# Minibinder interface with a Bacillales periplasmic binding fold protein

Target, a type 1 periplasmic binding fold superfamily protein from Bacillales: MKHTWIISLTSLLFILTACAPEAEIGHIEEETEIFLFSEGGDASISLNALMNNQSERPSDELILHLEVNDEEARDLFSEPELLTESEDETFAIGGGERFMVSETYLLDEAPEDPETLSGVIDGVIINEDGEEVYRFTFDQVEEA

Starting binder, 64 residues: MKSLKELVRKIVELAEEEFGFPIRMSGPPEVQLESLAYFFGVEDKDDPEAQLEKAREEFKKASQ

A model of the two together, with the target as the first chain:
Amino acid sequence: MKHTWIISLTSLLFILTACAPEAEIGHIEEETEIFLFSEGGDASISLNALMNNQSERPSDELILHLEVNDEEARDLFSEPELLTESEDETFAIGGGERFMVSETYLLDEAPEDPETLSGVIDGVIINEDGEEVYRFTFDQVEEA
Amino acid sequence: MKSLKELVRKIVELAEEEFGFPIRMSGPPEVQLESLAYFFGVEDKDDPEAQLEKAREEFKKASQ
């Protein structure tokens, strides 16, 4: 006797899986860094993140916002309102692909101890509806 | 300033080609160029064609 009910249940599970695939946003920690620059008395910062999409489905259009969770660190930025002003900078990550995002800013001054920036800045990935879909922290800091 | 932004864009396009993934940079173009120059050891803003050629050489080395 063949198991007709088992076949039907297996087909239902396959259909459900095929109907609900989503992008799976992540990042590569080893390529996610803060770079600090000082040249000619000016200070600036580059926040680089190598993102990925671990599923085969392309992502929706995404926006990166930065959150600085320490008041002293936030005070370093010349124009902190720009940390969440990237509406014309949307990006999409293809299925199984990587995507490098780099945000650069002017600082009023270099931090006294660069390592105090480790762990205080989050990258927040937001879809076009304004919903957070992924979040990570910049842990690595390098002086250039 | 228009030419500095165009130079940065061309260097980013070279990096995308050599590394095989898209790159989106934002913020002041002079800071973007400084970040790119750090990785490639080129910081001559008065000679953009030389910077572009240097970037091609460095990206080819990095992709090998």
């Amino acid at each position: 006797m063949k198991h007709t009910w088992i076949i039907s249940l297996t087909s239902l599970l396959f259909i459900l899986t095929a109907c609900a695939p989503e992008a799976e946003i992540g990042h590569i920690e080893e390529e996610t860094e803060i770079f600090l620059f000082s040249e000619g008395g000016d200070a600036s910062i580059s926040l680089n993140a190598l993102m990925n999409n671990q599923s085969e489905r392309p992502s929706d259009e995404l926006i990166l916002h930065l959150e600085v969770n320490d008041e002293e660190a936030r005070d370093l930025f010349s124009e902190p309102e720009l940390l969440t002003e990237s509406e014309d900078e949307t990006f999409a990550i293809g299925g199984g692909e990587r995507f490098m995002v780099s945000e650069t800013y002017l600082l009023d001054e270099a931090p006294e101890d660069p390592e105090t920036l480790s762990g205080v800045i989050d990258g927040v990935i937001i879809n076009e509806d304004g919903e957070e879909v992924y979040r990570f922290t910049f842990d690595q800091v390098e002086e250039a | 300033m228009k030419s500095l932004k165009e130079l940065v864009r061309k260097i980013v396009e070279l990096a995308e080609e050599e590394f095989g993934f898209p790159i989106r940079m934002s913020g002041p173009p002079e800071v973007q160029l400084e970040s790119l120059a750090y990785f490639f050891g080129v910081e001559d803003k008065d000679d953009p064609e030389a910077q572009l050629e240097k970037a091609r050489e460095e990206f080819k080395k990095a992709s090998q």

The site consists mostly of target strands. The binder's strand and the loop before it form backbone hydrogen bonds with target Met100, Ser102 and Thr104. Binder Phe21, in that loop, rests against target Leu50, Arg98 and Met100, while the binder's second helix covers target Phe35 and Phe37.

All structures and outcomes here come from comparing computed models, not from measurement. Each candidate is made from the best design so far, called the template, and judged against it.

## The loop and the paired strand

In the starting template, Phe21Arg/Pro22Ala/Ile23Met is predicted to be strongly unfavorable to binding. Binder Arg21 gives up the ring's contacts with target Leu50, Arg98 and Met100, and only grazes target Phe99. Binder Ala22 keeps its backbone bond but loses proline's contact with that phenylalanine, while Met23 still meets target Met100. Binder Tyr38 also loses its hydrogen bond to target Glu142. Lost nonpolar packing is a likely cause, though no substitution is isolated.

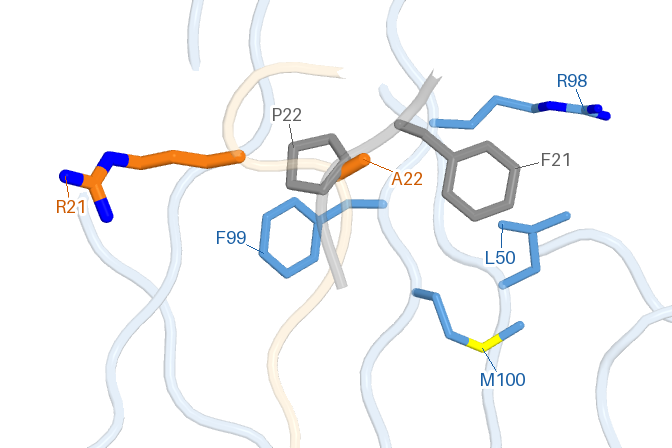
Pro22Ala and Phe21Arg beside target Leu50, Arg98, Phe99 and Met100, with old side chains gray, new ones orange and target residues blue. Here and below, any dashes link polar atoms that lie close in one sampled model; the discussion ignores those that don't recur across predictions.

For Arg24Leu/Glu34Lys/Glu43Arg, the computed verdict is improved binding. On the binder strand, Leu24 trades arginine's hydrogen bond to the target Thr90 backbone for contacts with target Glu89 and Phe91, while still touching Phe99. On the second helix, Lys34 stays against target Phe37 and removes a like-charge pairing with target Glu39. Binder Arg43 makes no lasting contact. Better packing and less repulsion may both help, outweighing the lost links from binder Ser26 to target Glu103 and binder Ser35 to target Phe37. This candidate becomes the template.

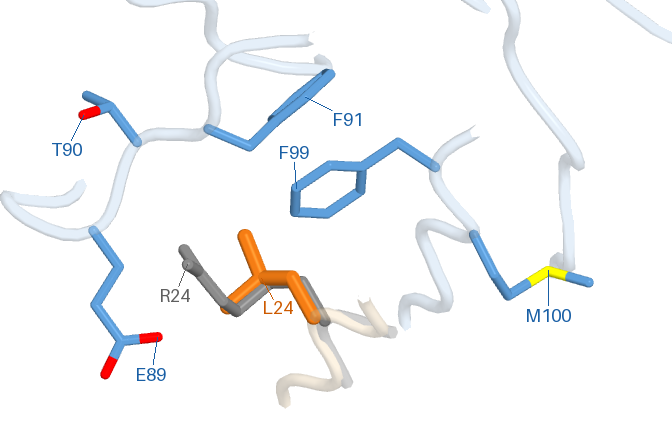
Arg24Leu with target Glu89, Thr90, Phe91 and Phe99.

With Phe21Glu/Ile23Thr/Phe39Leu, predicted affinity falls below the template's. Binder Glu21 forms a salt bridge with target Arg98 but no longer reaches Met100, which binder Thr23 still touches. Binder Leu39 meets target Phe35 instead of Met100, and binder Tyr38 loses target Phe37. The salt bridge may be poor compensation for placing polar groups on a largely nonpolar patch.

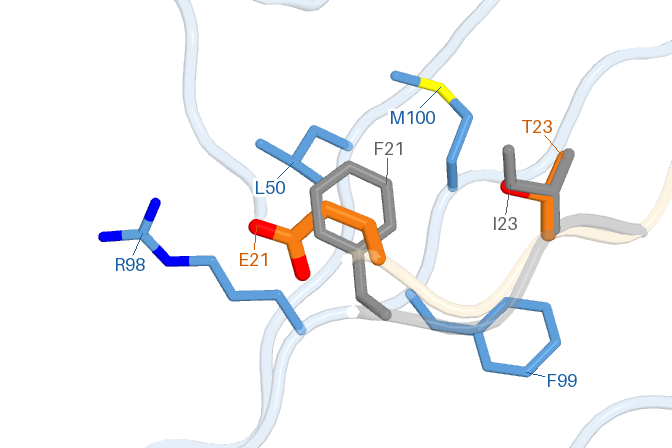
Phe21Glu and Ile23Thr near target Leu50, Arg98 and Met100.

## The second helix and its surroundings

Placed in the template, Phe39Leu/Val42Lys appears favorable to modelled binding. Binder Leu39 touches both target Phe35 and Met100, where phenylalanine touches only Met100. Binder Val42 has no stable partner, but the longer lysine lies against target Phe35 and forms salt bridges with target Glu33 and Glu142. A hydrocarbon stem with a positive tip plausibly suits this ring and its acidic neighbors, although the two substitutions' shares cannot be separated. Both carry forward into the new template.

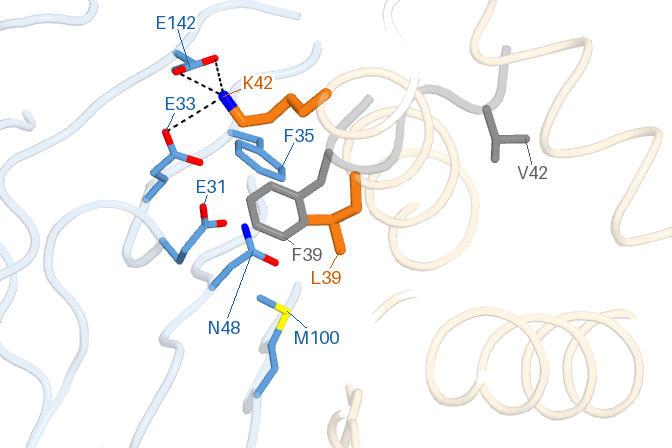
Phe39Leu and Val42Lys among target Glu33, Phe35, Met100 and Glu142.

The verdict on Met25Ala/Asp44Ala is that predicted binding holds steady. Shortening binder Met25 nearly removes its side-chain contact with target Ser102, and binder loop position 44 has no regular partner in either form. A salt bridge appears between binder Arg43 and target Glu31. The methionine seems dispensable, unless that bridge masks its loss. The template is unchanged.

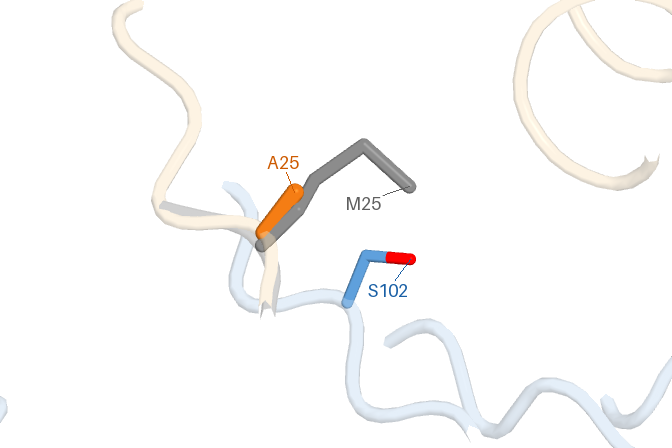
Met25Ala next to target Ser102.

After Phe21Tyr/Tyr38Phe/Leu52Ile, affinity is expected to stay near the template's. Binder Tyr21 keeps the contacts with target Leu50, Arg98 and Met100. Binder Phe38 loses the hydrogen bond to target Glu142 but still lies against it and target Phe35, Phe37 and Ala144. Position 52, in the binder's third helix, stays out of the interface. The rings appear to matter more than the hydroxyls, and nothing is carried forward.

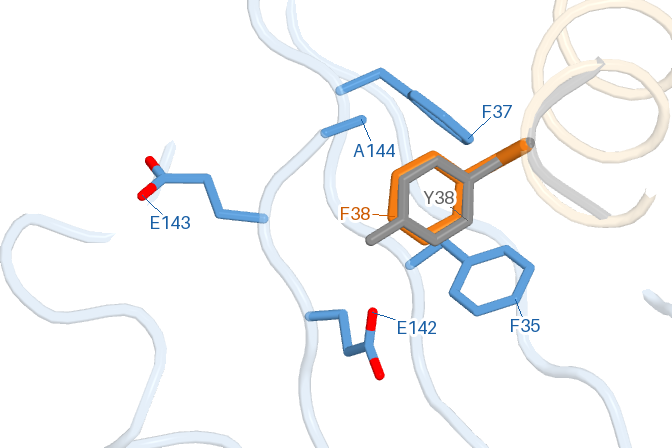
Tyr38Phe with target Phe35, Phe37, Glu142 and Ala144.

Phe40Leu/Phe59Gly seems inconsequential for predicted binding. These positions, in the binder's second and third helices, have no consistent target contact before or after, which may explain the tolerance. Binder Lys42 loses its contact with target Phe35 at no evident cost. The template stays.

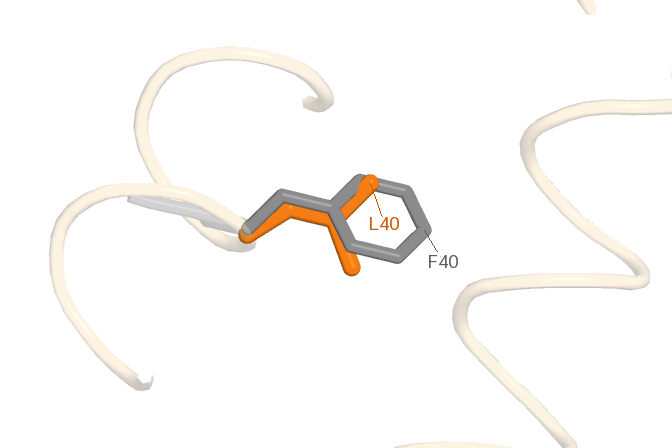
Phe40Leu, with no target residue near enough to be drawn.

## The aromatic contacts of loop and helix

For Gly20Leu/Phe21Ala/Leu39Val, the computed verdict is much weaker binding. In the template, binder Gly20 brushes target Arg98, binder Phe21 covers the adjoining patch, and binder Leu39 spans target Phe35 and Met100. The candidate cannot be placed reliably on the target, so its contacts are unknown. Shrinking two nonpolar side chains could remove needed packing, and replacing glycine could strain the loop.

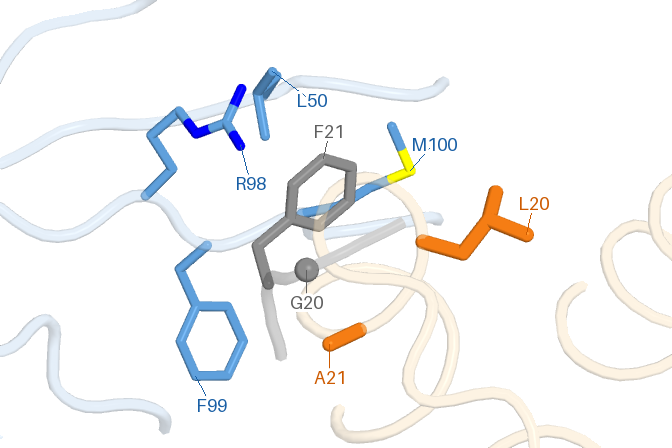
Phe21Ala and Gly20Leu, laid onto the template's pose, near target Leu50, Arg98 and Met100.

Following Phe21Tyr/Tyr38Phe, modelled affinity is maintained. Both binder rings keep their neighbors, and the hydrogen bond from position 38 to target Glu142 again disappears. The pair behaves as it does alongside Leu52Ile, suggesting that the isoleucine hides no penalty there. Neither substitution is adopted.

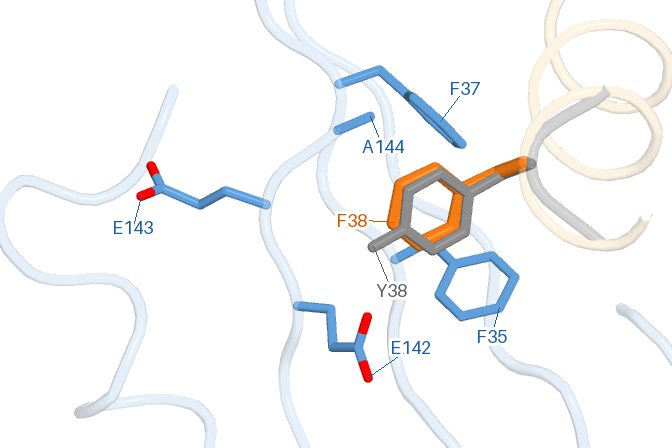
Tyr38Phe beside target Phe35, Phe37 and Glu142.

In the template, Glu17Arg/Tyr38Phe is predicted to make little difference to binding. The charge reversal sits on the binder's first helix, where neither side chain holds on to the target. Binder Phe38 retains the packing against target Phe35, Phe37, Glu142 and Ala144, so the hydroxyl looks optional with binder Phe21 in place too. The template is retained.

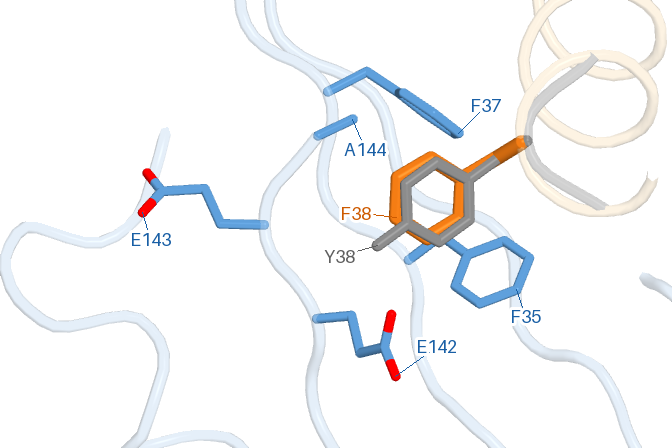
Tyr38Phe and the surrounding target Phe35, Phe37, Glu142 and Ala144.

The verdict on Lys34His/Ser35Arg is sharply worsened binding in the prediction. Binder His34 touches target Phe37, as lysine does. In the template, binder Ser35 sits against that ring and hydrogen bonds to target Ser46 and Asn48, whereas arginine keeps only Ser46. Binder Ser26 also loses its bonds to target Thr104, and binder Tyr38 comes away from target Phe37. A bulky residue in serine's place may displace the helix and loosen the strand pairing, though histidine could contribute.

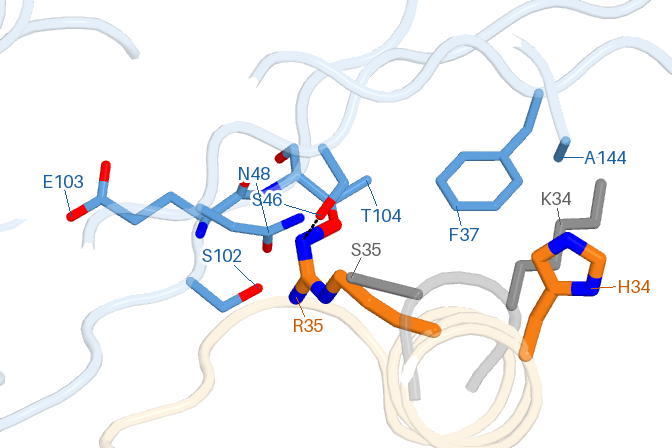
Ser35Arg and Lys34His near target Phe37, Ser46, Asn48 and Thr104.

With Glu17Arg/Phe21Tyr, computed affinity stays about level with the template's. Binder position 17 again has no lasting partner, and Tyr21 covers target Leu50, Arg98 and Met100 as phenylalanine does. This patch seems to accept either ring, and the template stands.

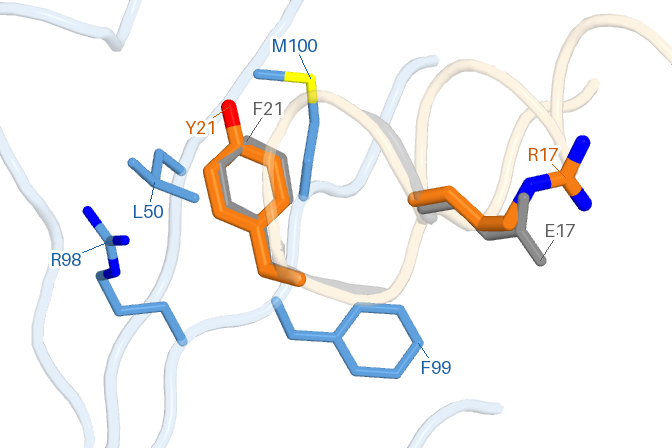
Phe21Tyr and Glu17Arg, shown with target Leu50, Arg98 and Met100.

Phe21Tyr/Pro48Tyr appears neutral for predicted binding. Binder Tyr21 once more preserves the loop's contacts. Position 48, in the binder's third helix, engages the target with neither proline nor tyrosine, so the added ring presumably has nothing to work against. Neither change is kept.

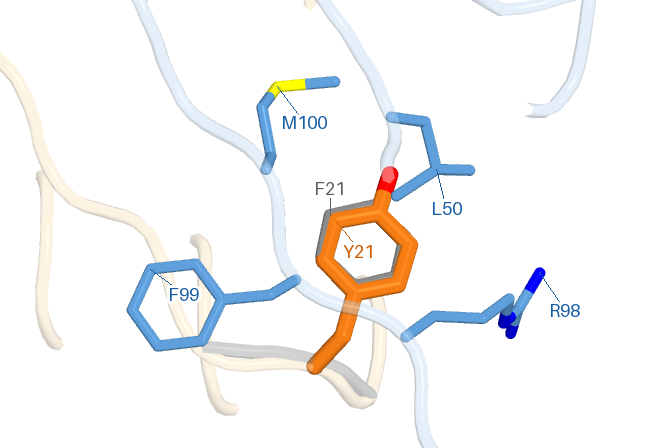
Phe21Tyr beside target Leu50, Arg98, Phe99 and Met100.

## Side chains along and around the strand

For Phe21Glu/Met25Tyr, the modelled verdict is a large loss of binding. Binder Glu21 keeps the ring's target neighbors and adds a salt bridge to Arg98, while binder Tyr25 only skims target Glu89 and Ser102, losing methionine's closer fit to the latter. Target Met100 loses binder Leu39 and gains binder Phe19, and binder Leu24 picks up target Leu64 and Val101. These contacts do not readily explain so large a drop. A charge on the nonpolar patch, or an awkward fit for tyrosine, may be responsible.

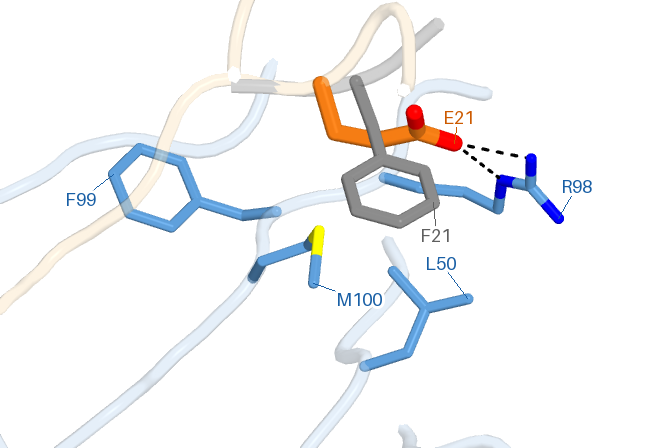
Phe21Glu with target Leu50, Arg98 and Met100.

After Phe19Tyr/Phe21Trp/Leu24Arg, expected affinity decreases relative to the template. Position 19, on the binder's first helix, loses its faint contact with target Arg98. Binder Trp21 reaches target Leu50 and Arg98 but not Met100, which binder Leu39 also loses. Binder Arg24 keeps the backbone bonds and target Phe99 but gives up Glu89 and Phe91. Tryptophan may be too large for the patch, and the return to arginine probably costs useful packing.

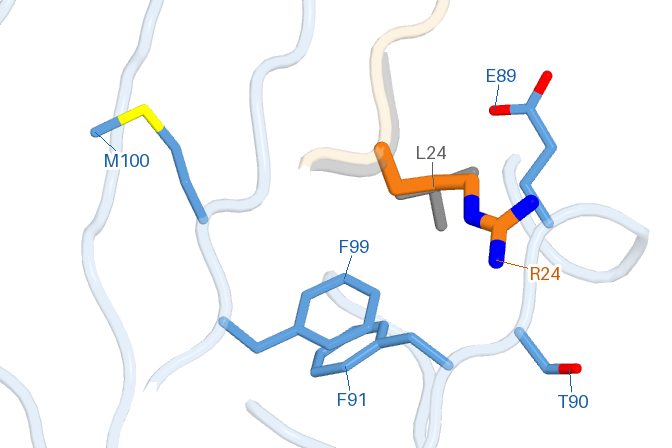
Leu24Arg near target Glu89, Phe91 and Phe99.

Placed in the template, Ile23Gln/Leu24Ile/Ser35Gln is predicted to be highly unfavorable to binding. Binder Gln23 still touches target Met100, and binder Ile24 keeps leucine's contacts while adding target Val101. Binder Gln35 preserves the hydrogen bonds to target Ser46 and Asn48, but leans on target Phe35 and Ser46 instead of Phe37. Along the helix, binder Val31, Tyr38 and Leu39 lose packing against target Phe37, Glu142 and Phe35, respectively. This again suggests that bulk at binder position 35 disturbs the helix, though a polar residue at 23 may also hurt.

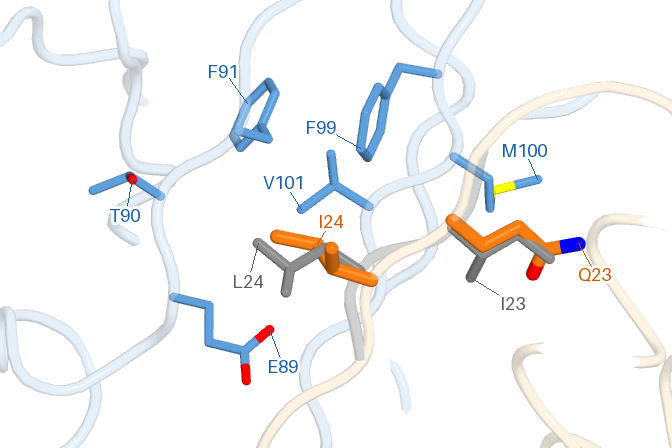
Leu24Ile and Ile23Gln among target Glu89, Phe91, Phe99, Met100 and Val101.

## The whole interface

The best design overall carries Arg24Leu/Glu34Lys/Phe39Leu/Val42Lys/Glu43Arg. It is predicted to bind better than the starting binder, and its interface is modelled with confidence.

Final binder: MKSLKELVRKIVELAEEEFGFPILMSGPPEVQLKSLAYLFGKRDKDDPEAQLEKAREEFKKASQ

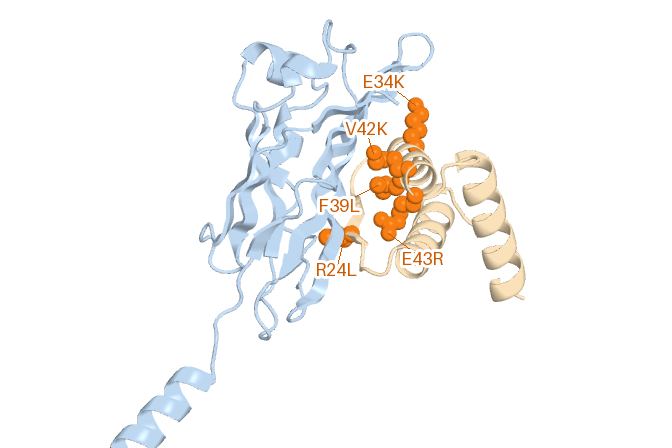
The final complex, with the target pale blue, the binder pale orange and side chains that differ from the start as orange spheres.

The predictions favor a binder whose backbone pairs with target Met100, Ser102 and Thr104, flanked by nonpolar side chains. These are phenylalanine or tyrosine at binder position 21, isoleucine at 23, and leucine at 24 facing target Phe91 and Phe99. On the second helix they favor a small hydrogen-bonding serine at 35, tyrosine or phenylalanine at 38, and leucine at 39, together covering target Phe35 and Phe37. Lysines at binder positions 34 and 42 suit the nearby target glutamates. The gains come from grouped substitutions, so individual credit remains an inference.

Binder positions 17, 40, 44, 48, 52 and 59 tolerate the changes tried, as does 25 when shortened to alanine. The predictions disfavor candidates with a charged, tiny or oversized residue at 21, a polar residue at 23, or a long side chain at 35, even when these offer a salt bridge or hydrogen bond.